# A minibinder against a bacterial nucleotidyl transferase domain

The binder covers a surface built from one face of a helix, a neighbouring strand and the loops around them, where aromatic side chains sit among many charged ones. The target is a bacterial polymerase nucleotidyl transferase domain-containing protein.

Target sequence: MMTKTFVLNFLSSHKQLLKEKYDVEKIGLFGSYATDNQKESSDIDIIVQMPSDFDKYYDLKEFLETKLEKRVDLGLEKNLRKLIENKVKNEIIYV

Starting binder, 88 residues: MSEELRKAIADLIVRMARKKAEKPRKQRSAVSVQEVRQFFPDVSPEEIKEVLAEVYKKYKGLRLVYPPDKGRYGVAPLYNNPELIKPQ

Folding the sequences together gives this model.
């Protein structure tokens, strides 16, 4: 089963590529993977600070889904209040 | 919601669906309320659902998706060919 540690290591090791290719300034993991409560059917919840550029957002989402072989819920950090219900805000792990 | 905003949301949904249609079926996901709201964060989930339903009715080559375990409502391409997503 995909683990918190695997995802964090993947994001950390690709941080420079993500910045260069997608203008990602910050990237973090939250949700069930960040709390080790994921199931096999769980999407990976990822938050990013990047421009609100549809093509880059979608390309990044596709890249992550392809590499992780899981669905990714990709959220823009600037929309954090509106996208994330209250209880998960403290459990974002940035790399 | 204004007609201009509604059209902008619909146009984004169609663009997303066409990009998803470029992938084999096993790797394709639905265009979801959450994905659309990344670019329209002030529009309620209910309003986004209405536009998703409207796009489904106005375009061929789409199917509705209701994955109960994720609570997602959305549209997905019916075929692995973005050119088959066309206005009716």

All structures and effects described here are model predictions, untested by experiment. Each variant is compared with its parent, the best design up to that point, and substitutions always refer to the binder.

## The strand and its flanking helix

With p.Arg72Lys, the binder is predicted to grip the target about as well as before. The arginine, on the binder's second strand, forms a salt bridge with target Asp43 but lies near the like charge of target Arg71. Lysine pairs with target Asp73 instead, apparently an even trade, and the parent stays.

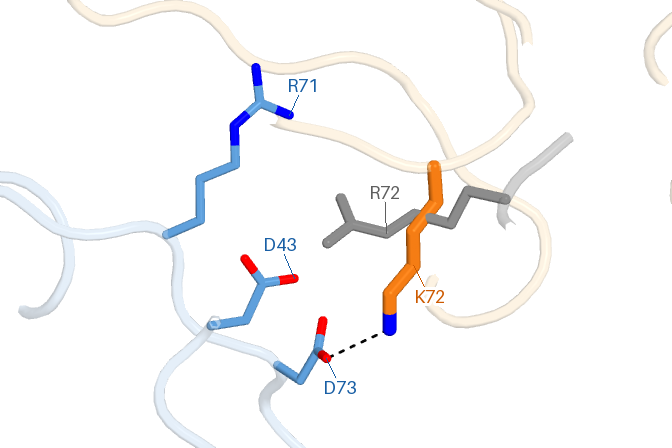
The p.Arg72Lys site, with the old side chain gray, the new one orange, and target Asp43, Arg71 and Asp73 blue. Only one of the repeated predictions is pictured each time, with dashes for its possible hydrogen bonds; the discussion ignores those that don't recur across predictions.

Bearing p.Lys20Met/p.Gln27Ile, the binder is modelled to bind far more strongly. In its first helix, Met20 still rests against target Tyr58, though a backbone hydrogen bond goes. In the following loop, Gln27 has no stable partner, whereas isoleucine lies against target Glu69, Lys70 and Arg71, plausibly using the aliphatic stems of these charged residues. Binder Lys19 also gains a salt bridge to target Asp59, and binder Arg25 engages target Tyr58. Neither substitution can be credited alone, and both pass into the new parent.

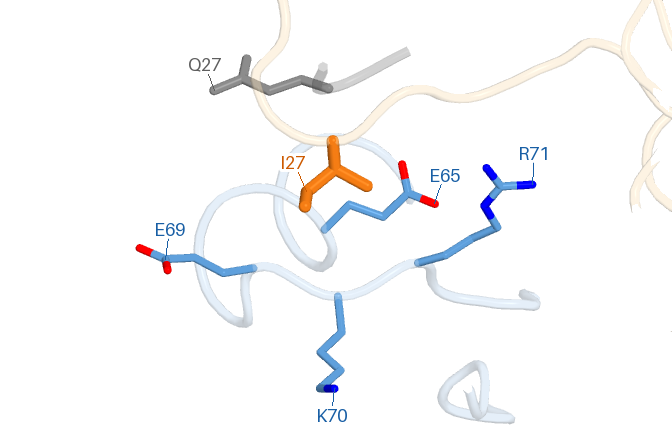
The p.Gln27Ile site with target Glu65, Glu69, Lys70 and Arg71.

For p.Arg28Lys/p.Gln38Met, the computed verdict is neutral. Loop position 28 holds target Arg71 through a backbone hydrogen bond, which lysine preserves. In the binder's second helix, Met38 keeps the packing against target Tyr57 and Gly75, exchanging glutamine's hydrogen bond to the target Leu76 backbone for contact with target Leu80. Binder Lys26 loses its salt bridge to target Glu69. The changes may cancel, and neither substitution is kept.

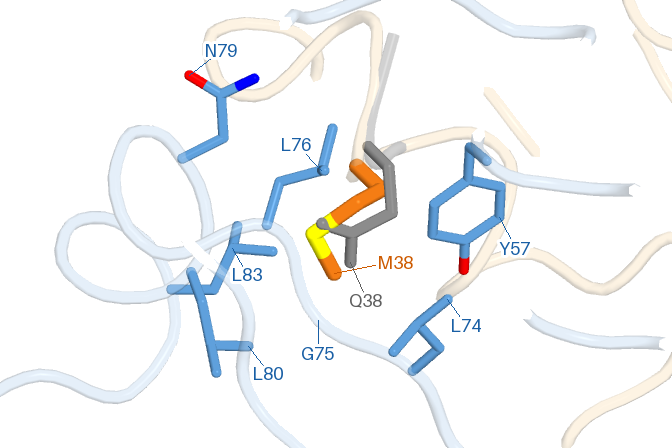
The p.Gln38Met site with target Tyr57, Gly75, Leu76, Asn79 and Leu80.

## The aromatic and acidic helix face

With p.Arg25Ile, predicted binding goes down. The loop arginine hydrogen-bonds to target Tyr58, forms a salt bridge with target Glu62 and packs against both. Isoleucine, short and uncharged, finds no lasting contact. Binder Lys26 and Ile27 lose contacts too, suggesting that Arg25 helps position the loop, and it is retained.

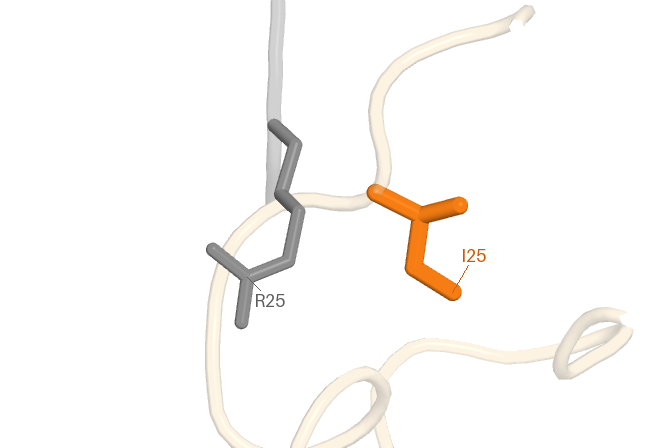
The p.Arg25Ile site, with the parent binder laid onto the variant's pose.

In modelled binding, p.Arg15Glu leaves the design on par with the parent. This first-helix position still touches target Phe54, but its salt bridge to target Asp55 becomes a meeting of like charges. Elsewhere, binder Lys19 lets go of target Asp59 while binder Arg25 gains a bridge to target Glu65. The charge at position 15 seems dispensable, though the parent keeps arginine.

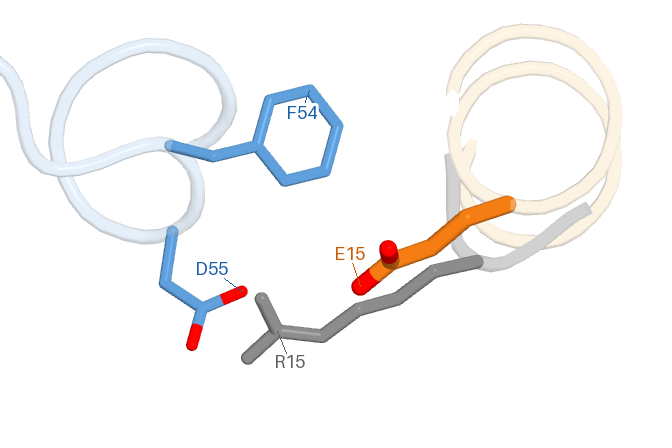
The p.Arg15Glu site with target Phe54 and Asp55.

Incorporating p.Phe39Leu/p.Arg72Met is expected to reduce affinity sharply. Phe39, in the binder's second helix, nestles among target Ser52, Asp53, Phe54, Tyr57 and Leu76, of which the smaller leucine reaches only Phe54. Met72 gives up the salt bridge that arginine makes with target Asp73 in this parent. Loss of the ring is a plausible cause, but the effects cannot be separated, and both substitutions are dropped.

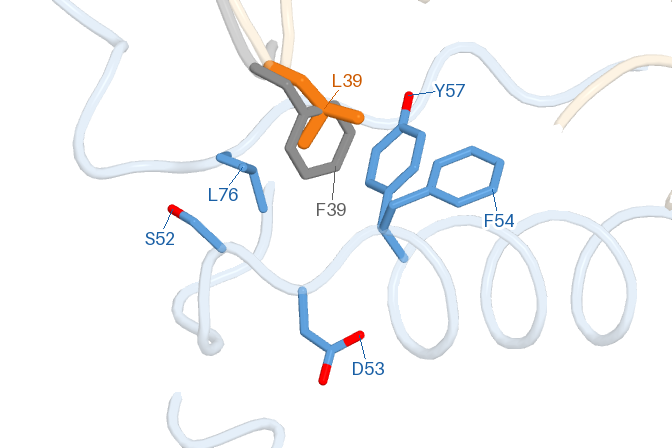
The p.Phe39Leu site with target Ser52, Asp53, Phe54, Tyr57 and Leu76.

With p.Lys19Ala/p.Met20Arg, the predicted grip is far worse. In the parent, Lys19 lies along target Phe54 and Tyr58 and pairs with target Asp59, while Met20 also covers Tyr58. The variant cannot be placed reliably on the target, so its contacts are unknown. Truncating one side chain and charging the next may disrupt the cover over these rings. The pair is discarded.

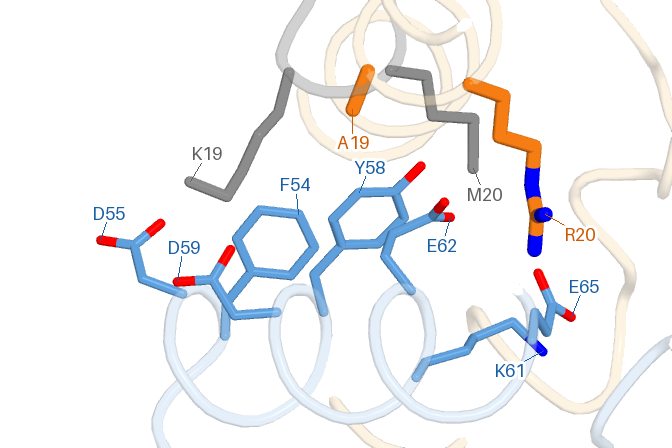
The p.Lys19Ala/p.Met20Arg sites with target Phe54, Asp55, Tyr58, Asp59 and Glu62.

Bearing p.Arg25Met, the binder is computed to bind less strongly. Methionine is long and flexible, yet like isoleucine it fails to hold target Tyr58 or Glu62, and binder Lys26 again loses target Glu69. The position probably needs the charge and hydrogen bonding of arginine, which stays.

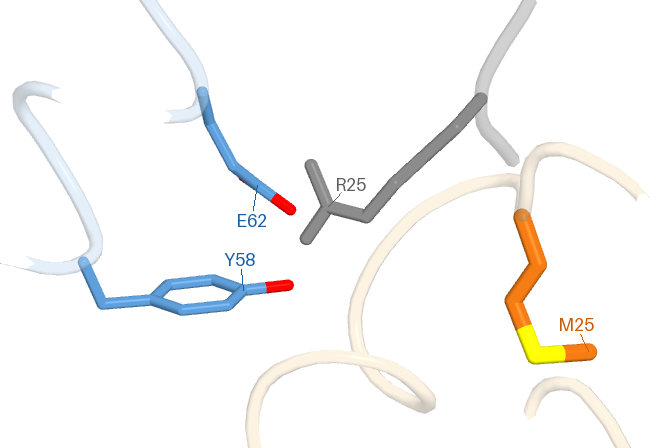
The p.Arg25Met site with target Tyr58 and Glu62.

## The charged edge

For p.Lys70Gln, the predicted verdict is neutral. This binder loop residue replaces its salt bridge to target Asp43 with a hydrogen bond to the same residue. A neutral polar partner seems sufficient but offers no advantage, so lysine remains.

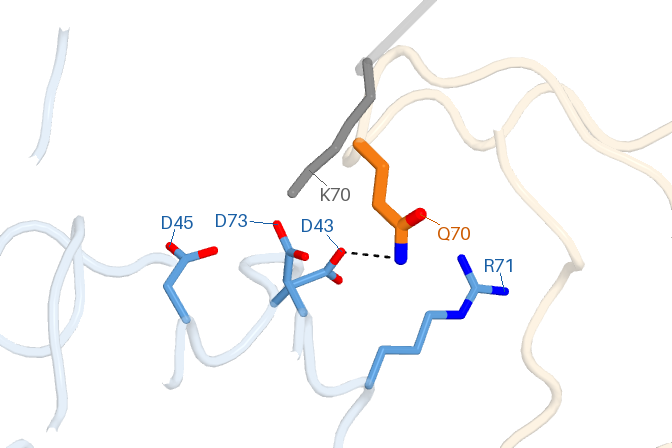
The p.Lys70Gln site with target Asp43, Asp45, Arg71 and Asp73.

With p.Pro67Glu, modelled binding goes up. Proline, in the binder's first strand, makes no persistent contact, whereas glutamate forms a salt bridge with target Arg71. That arginine sits near the binder's own Lys70, so a countercharge probably suits the spot. Binder Lys70 also gains a hydrogen bond to the backbone of target Ser41. This variant becomes the parent.

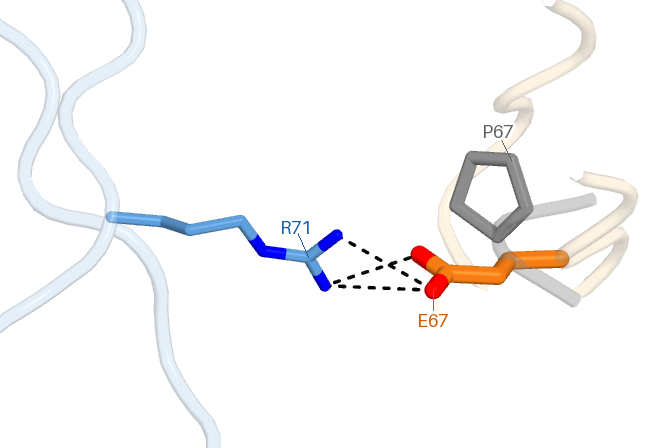
The p.Pro67Glu site with target Arg71.

## The two ends of the target helix

In predicted binding, p.Met16Asp makes the design far inferior to the parent. Methionine, in the binder's first helix, rests on target Phe54. Aspartate touches both that ring and target Tyr58, but holding a carboxylate against aromatic surface probably carries a steep desolvation cost. Packing between binder Lys19 and target Phe54 also goes, as does that between binder Gln38 and target Leu76. Met16 stays.

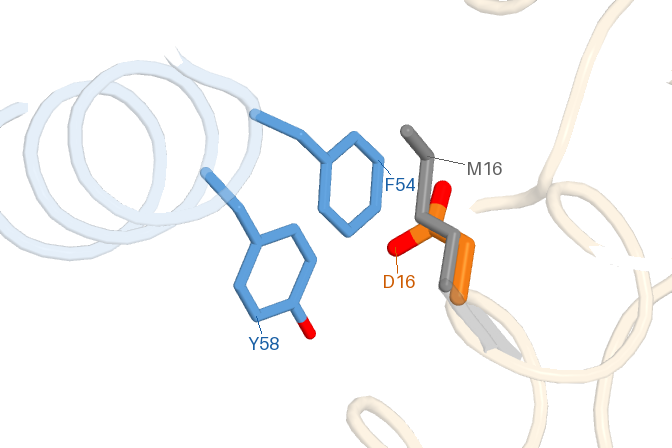
The p.Met16Asp site with target Phe54 and Tyr58.

Incorporating p.Ile27Leu is expected to leave affinity about unchanged. Leucine keeps target Glu65 and Lys70 but releases target Glu69 and Arg71. Binder Lys19 and Arg25 lose salt bridges, while binder Lys23 picks up target Tyr58. The loop apparently accommodates a similar aliphatic side chain, and the parent keeps isoleucine.

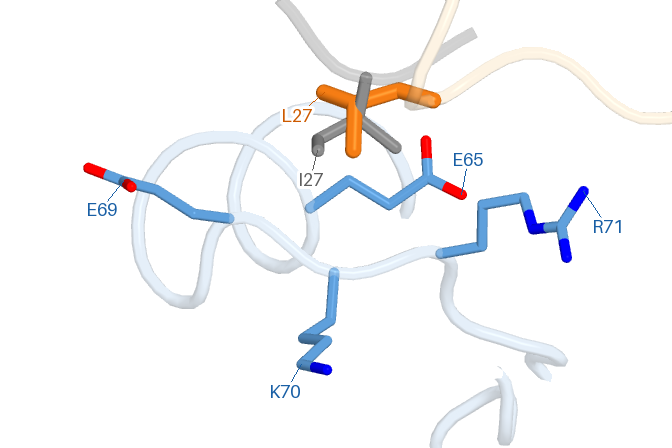
The p.Ile27Leu site with target Glu65, Glu69, Lys70 and Arg71.

With p.Leu12Val/p.Lys23Gln, the modelled grip is worse. Val12, in the binder's first helix, still meets target Phe54 despite being shorter. In the loop, Gln23 only grazes target Glu62, where lysine makes a salt bridge. The lost charge pair is the more visible change, though looser packing could contribute, and neither substitution is kept.

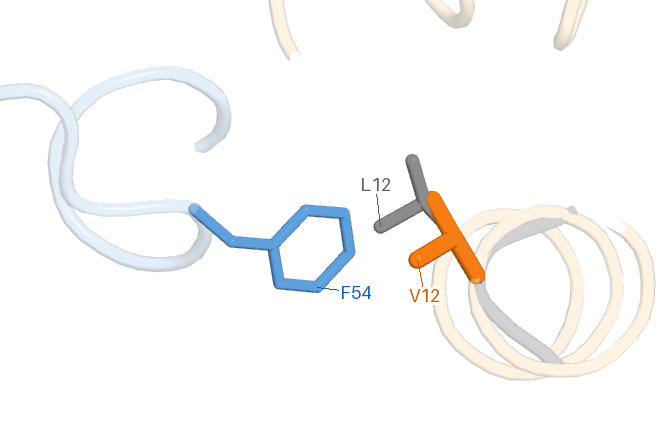
The p.Leu12Val site with target Phe54.

Bearing p.Met16Val/p.Phe39Tyr, the binder is predicted to bind less strongly. Val16 touches target Tyr58 as well as Phe54, but Tyr39 keeps only target Phe54, losing Ser52, Asp53 and Tyr57. Binder Arg15 and Lys19 also slip off Phe54. The pair seems to loosen the cluster around that ring and is set aside.

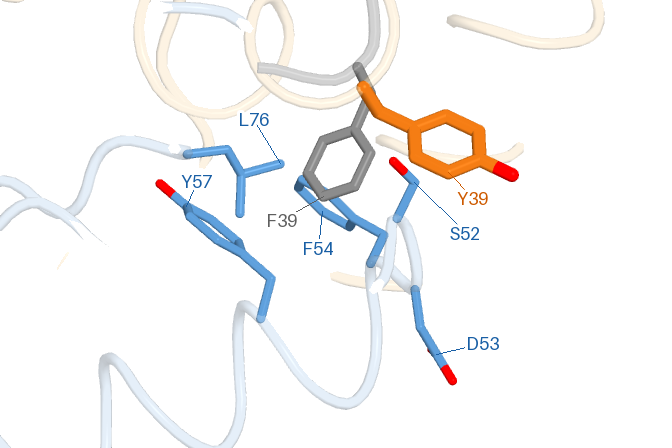
The p.Phe39Tyr site in the double variant, with target Ser52, Asp53, Phe54, Tyr57 and Leu76.

For p.Met16His/p.Ile27Trp, the computed verdict is a loss. Histidine puts a more polar group against target Phe54 and also reaches target Tyr58. Tryptophan, for all its bulk, retains target Glu69 and Lys70 while losing Glu65 and Arg71. Either could be responsible, and the parent stands.

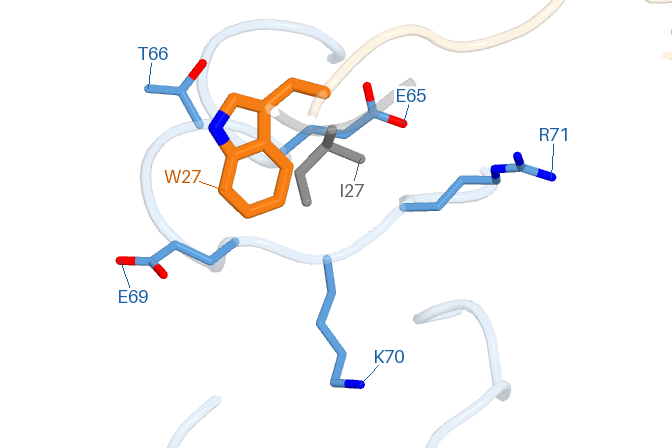
The p.Ile27Trp site with target Glu65, Thr66, Glu69, Lys70 and Arg71.

With p.Phe39Tyr alone, predicted binding goes down. Tyrosine keeps all of phenylalanine's partners, adds target Leu76 and hydrogen-bonds to the backbone of target Asp53, so its own contacts do not explain the result. Binder Lys19 does lose target Phe54 and Asp55, as in the other tyrosine variant, hinting that the hydroxyl shifts how the binder sits. Phe39 stays.

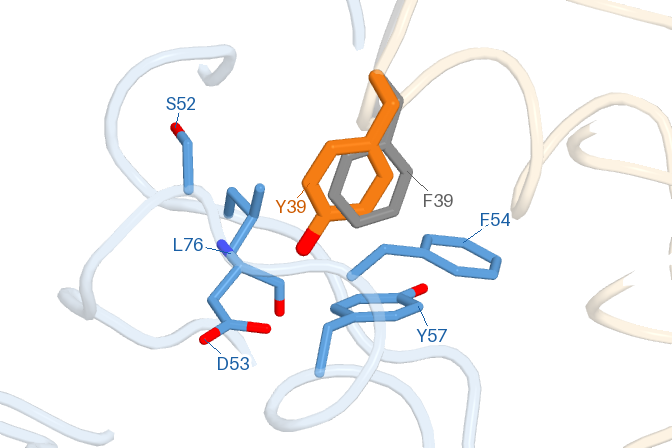
The p.Phe39Tyr site with target Ser52, Asp53, Phe54, Tyr57 and Leu76.

## Where helix meets strand

In computed binding, p.Glu35Met makes the design superior to the parent. Glutamate, in the binder's second helix, forms a salt bridge with target Lys61 but lies close to the negative charge of target Asp73. Methionine still packs against Lys61 and adds target Tyr57. Relief of repulsion and the new packing presumably outweigh both the lost bridge and the lost contact of binder Lys19 with target Phe54. Met35 is carried forward.

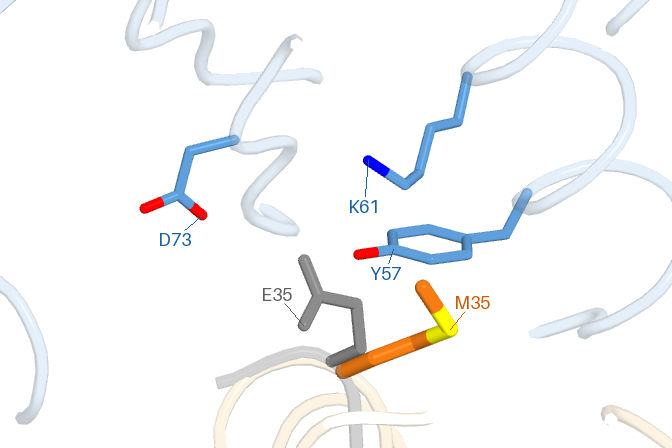
The p.Glu35Met site with target Tyr57, Lys61 and Asp73.

Incorporating p.Ile27Thr is expected to reduce affinity. Isoleucine spans target Glu65, Glu69, Lys70 and Arg71, whereas the smaller, more polar threonine merely brushes Glu65. Binder Lys23 also loses its bridge to target Glu62. Since leucine is tolerated, the site probably favors a medium-sized aliphatic group, and isoleucine is retained.

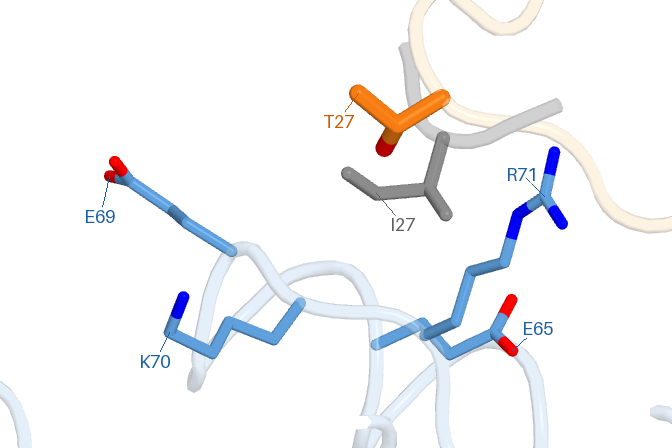
The p.Ile27Thr site with target Glu65, Glu69, Lys70 and Arg71.

## The whole interface

The best design carries p.Lys20Met/p.Gln27Ile/p.Glu35Met/p.Pro67Glu. It is predicted to bind far better than the start, with a confidently modelled interface.

Final sequence: MSEELRKAIADLIVRMARKMAEKPRKIRSAVSVQMVRQFFPDVSPEEIKEVLAEVYKKYKGLRLVYEPDKGRYGVAPLYNNPELIKPQ

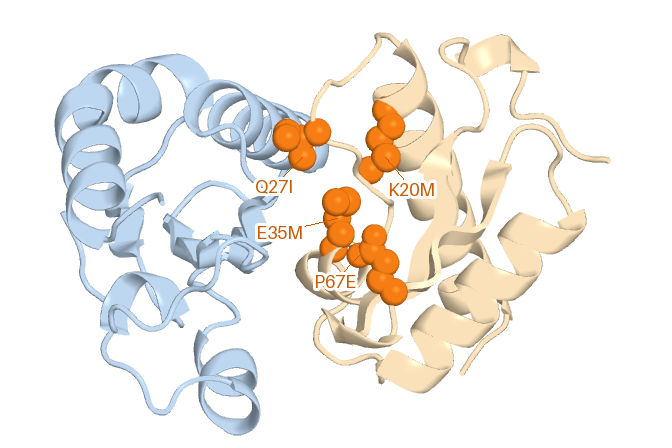
The final complex, with the target pale blue, the binder pale orange and side chains that differ from the start as orange spheres.

The predictions favor a nonpolar cover over target Phe54, Tyr57 and Tyr58, supplied by binder Leu12, Met16, Met20, Met35 and Phe39, together with isoleucine or leucine at position 27. Around this core they favor long basic side chains at binder positions 19, 23 and 25, facing the target helix's acidic residues, although only Arg25 is tested alone. They also favor glutamate at binder position 67, opposite target Arg71. Binder positions 15, 28, 38, 70 and 72 each tolerate at least one alternative.

The models argue against aspartate at binder position 16, a nonpolar residue at 25, threonine at 27 and tyrosine at 39. They also suggest judging a salt bridge by its neighbours: at position 35, where a like charge lies close by, hydrophobic packing is predicted to serve better.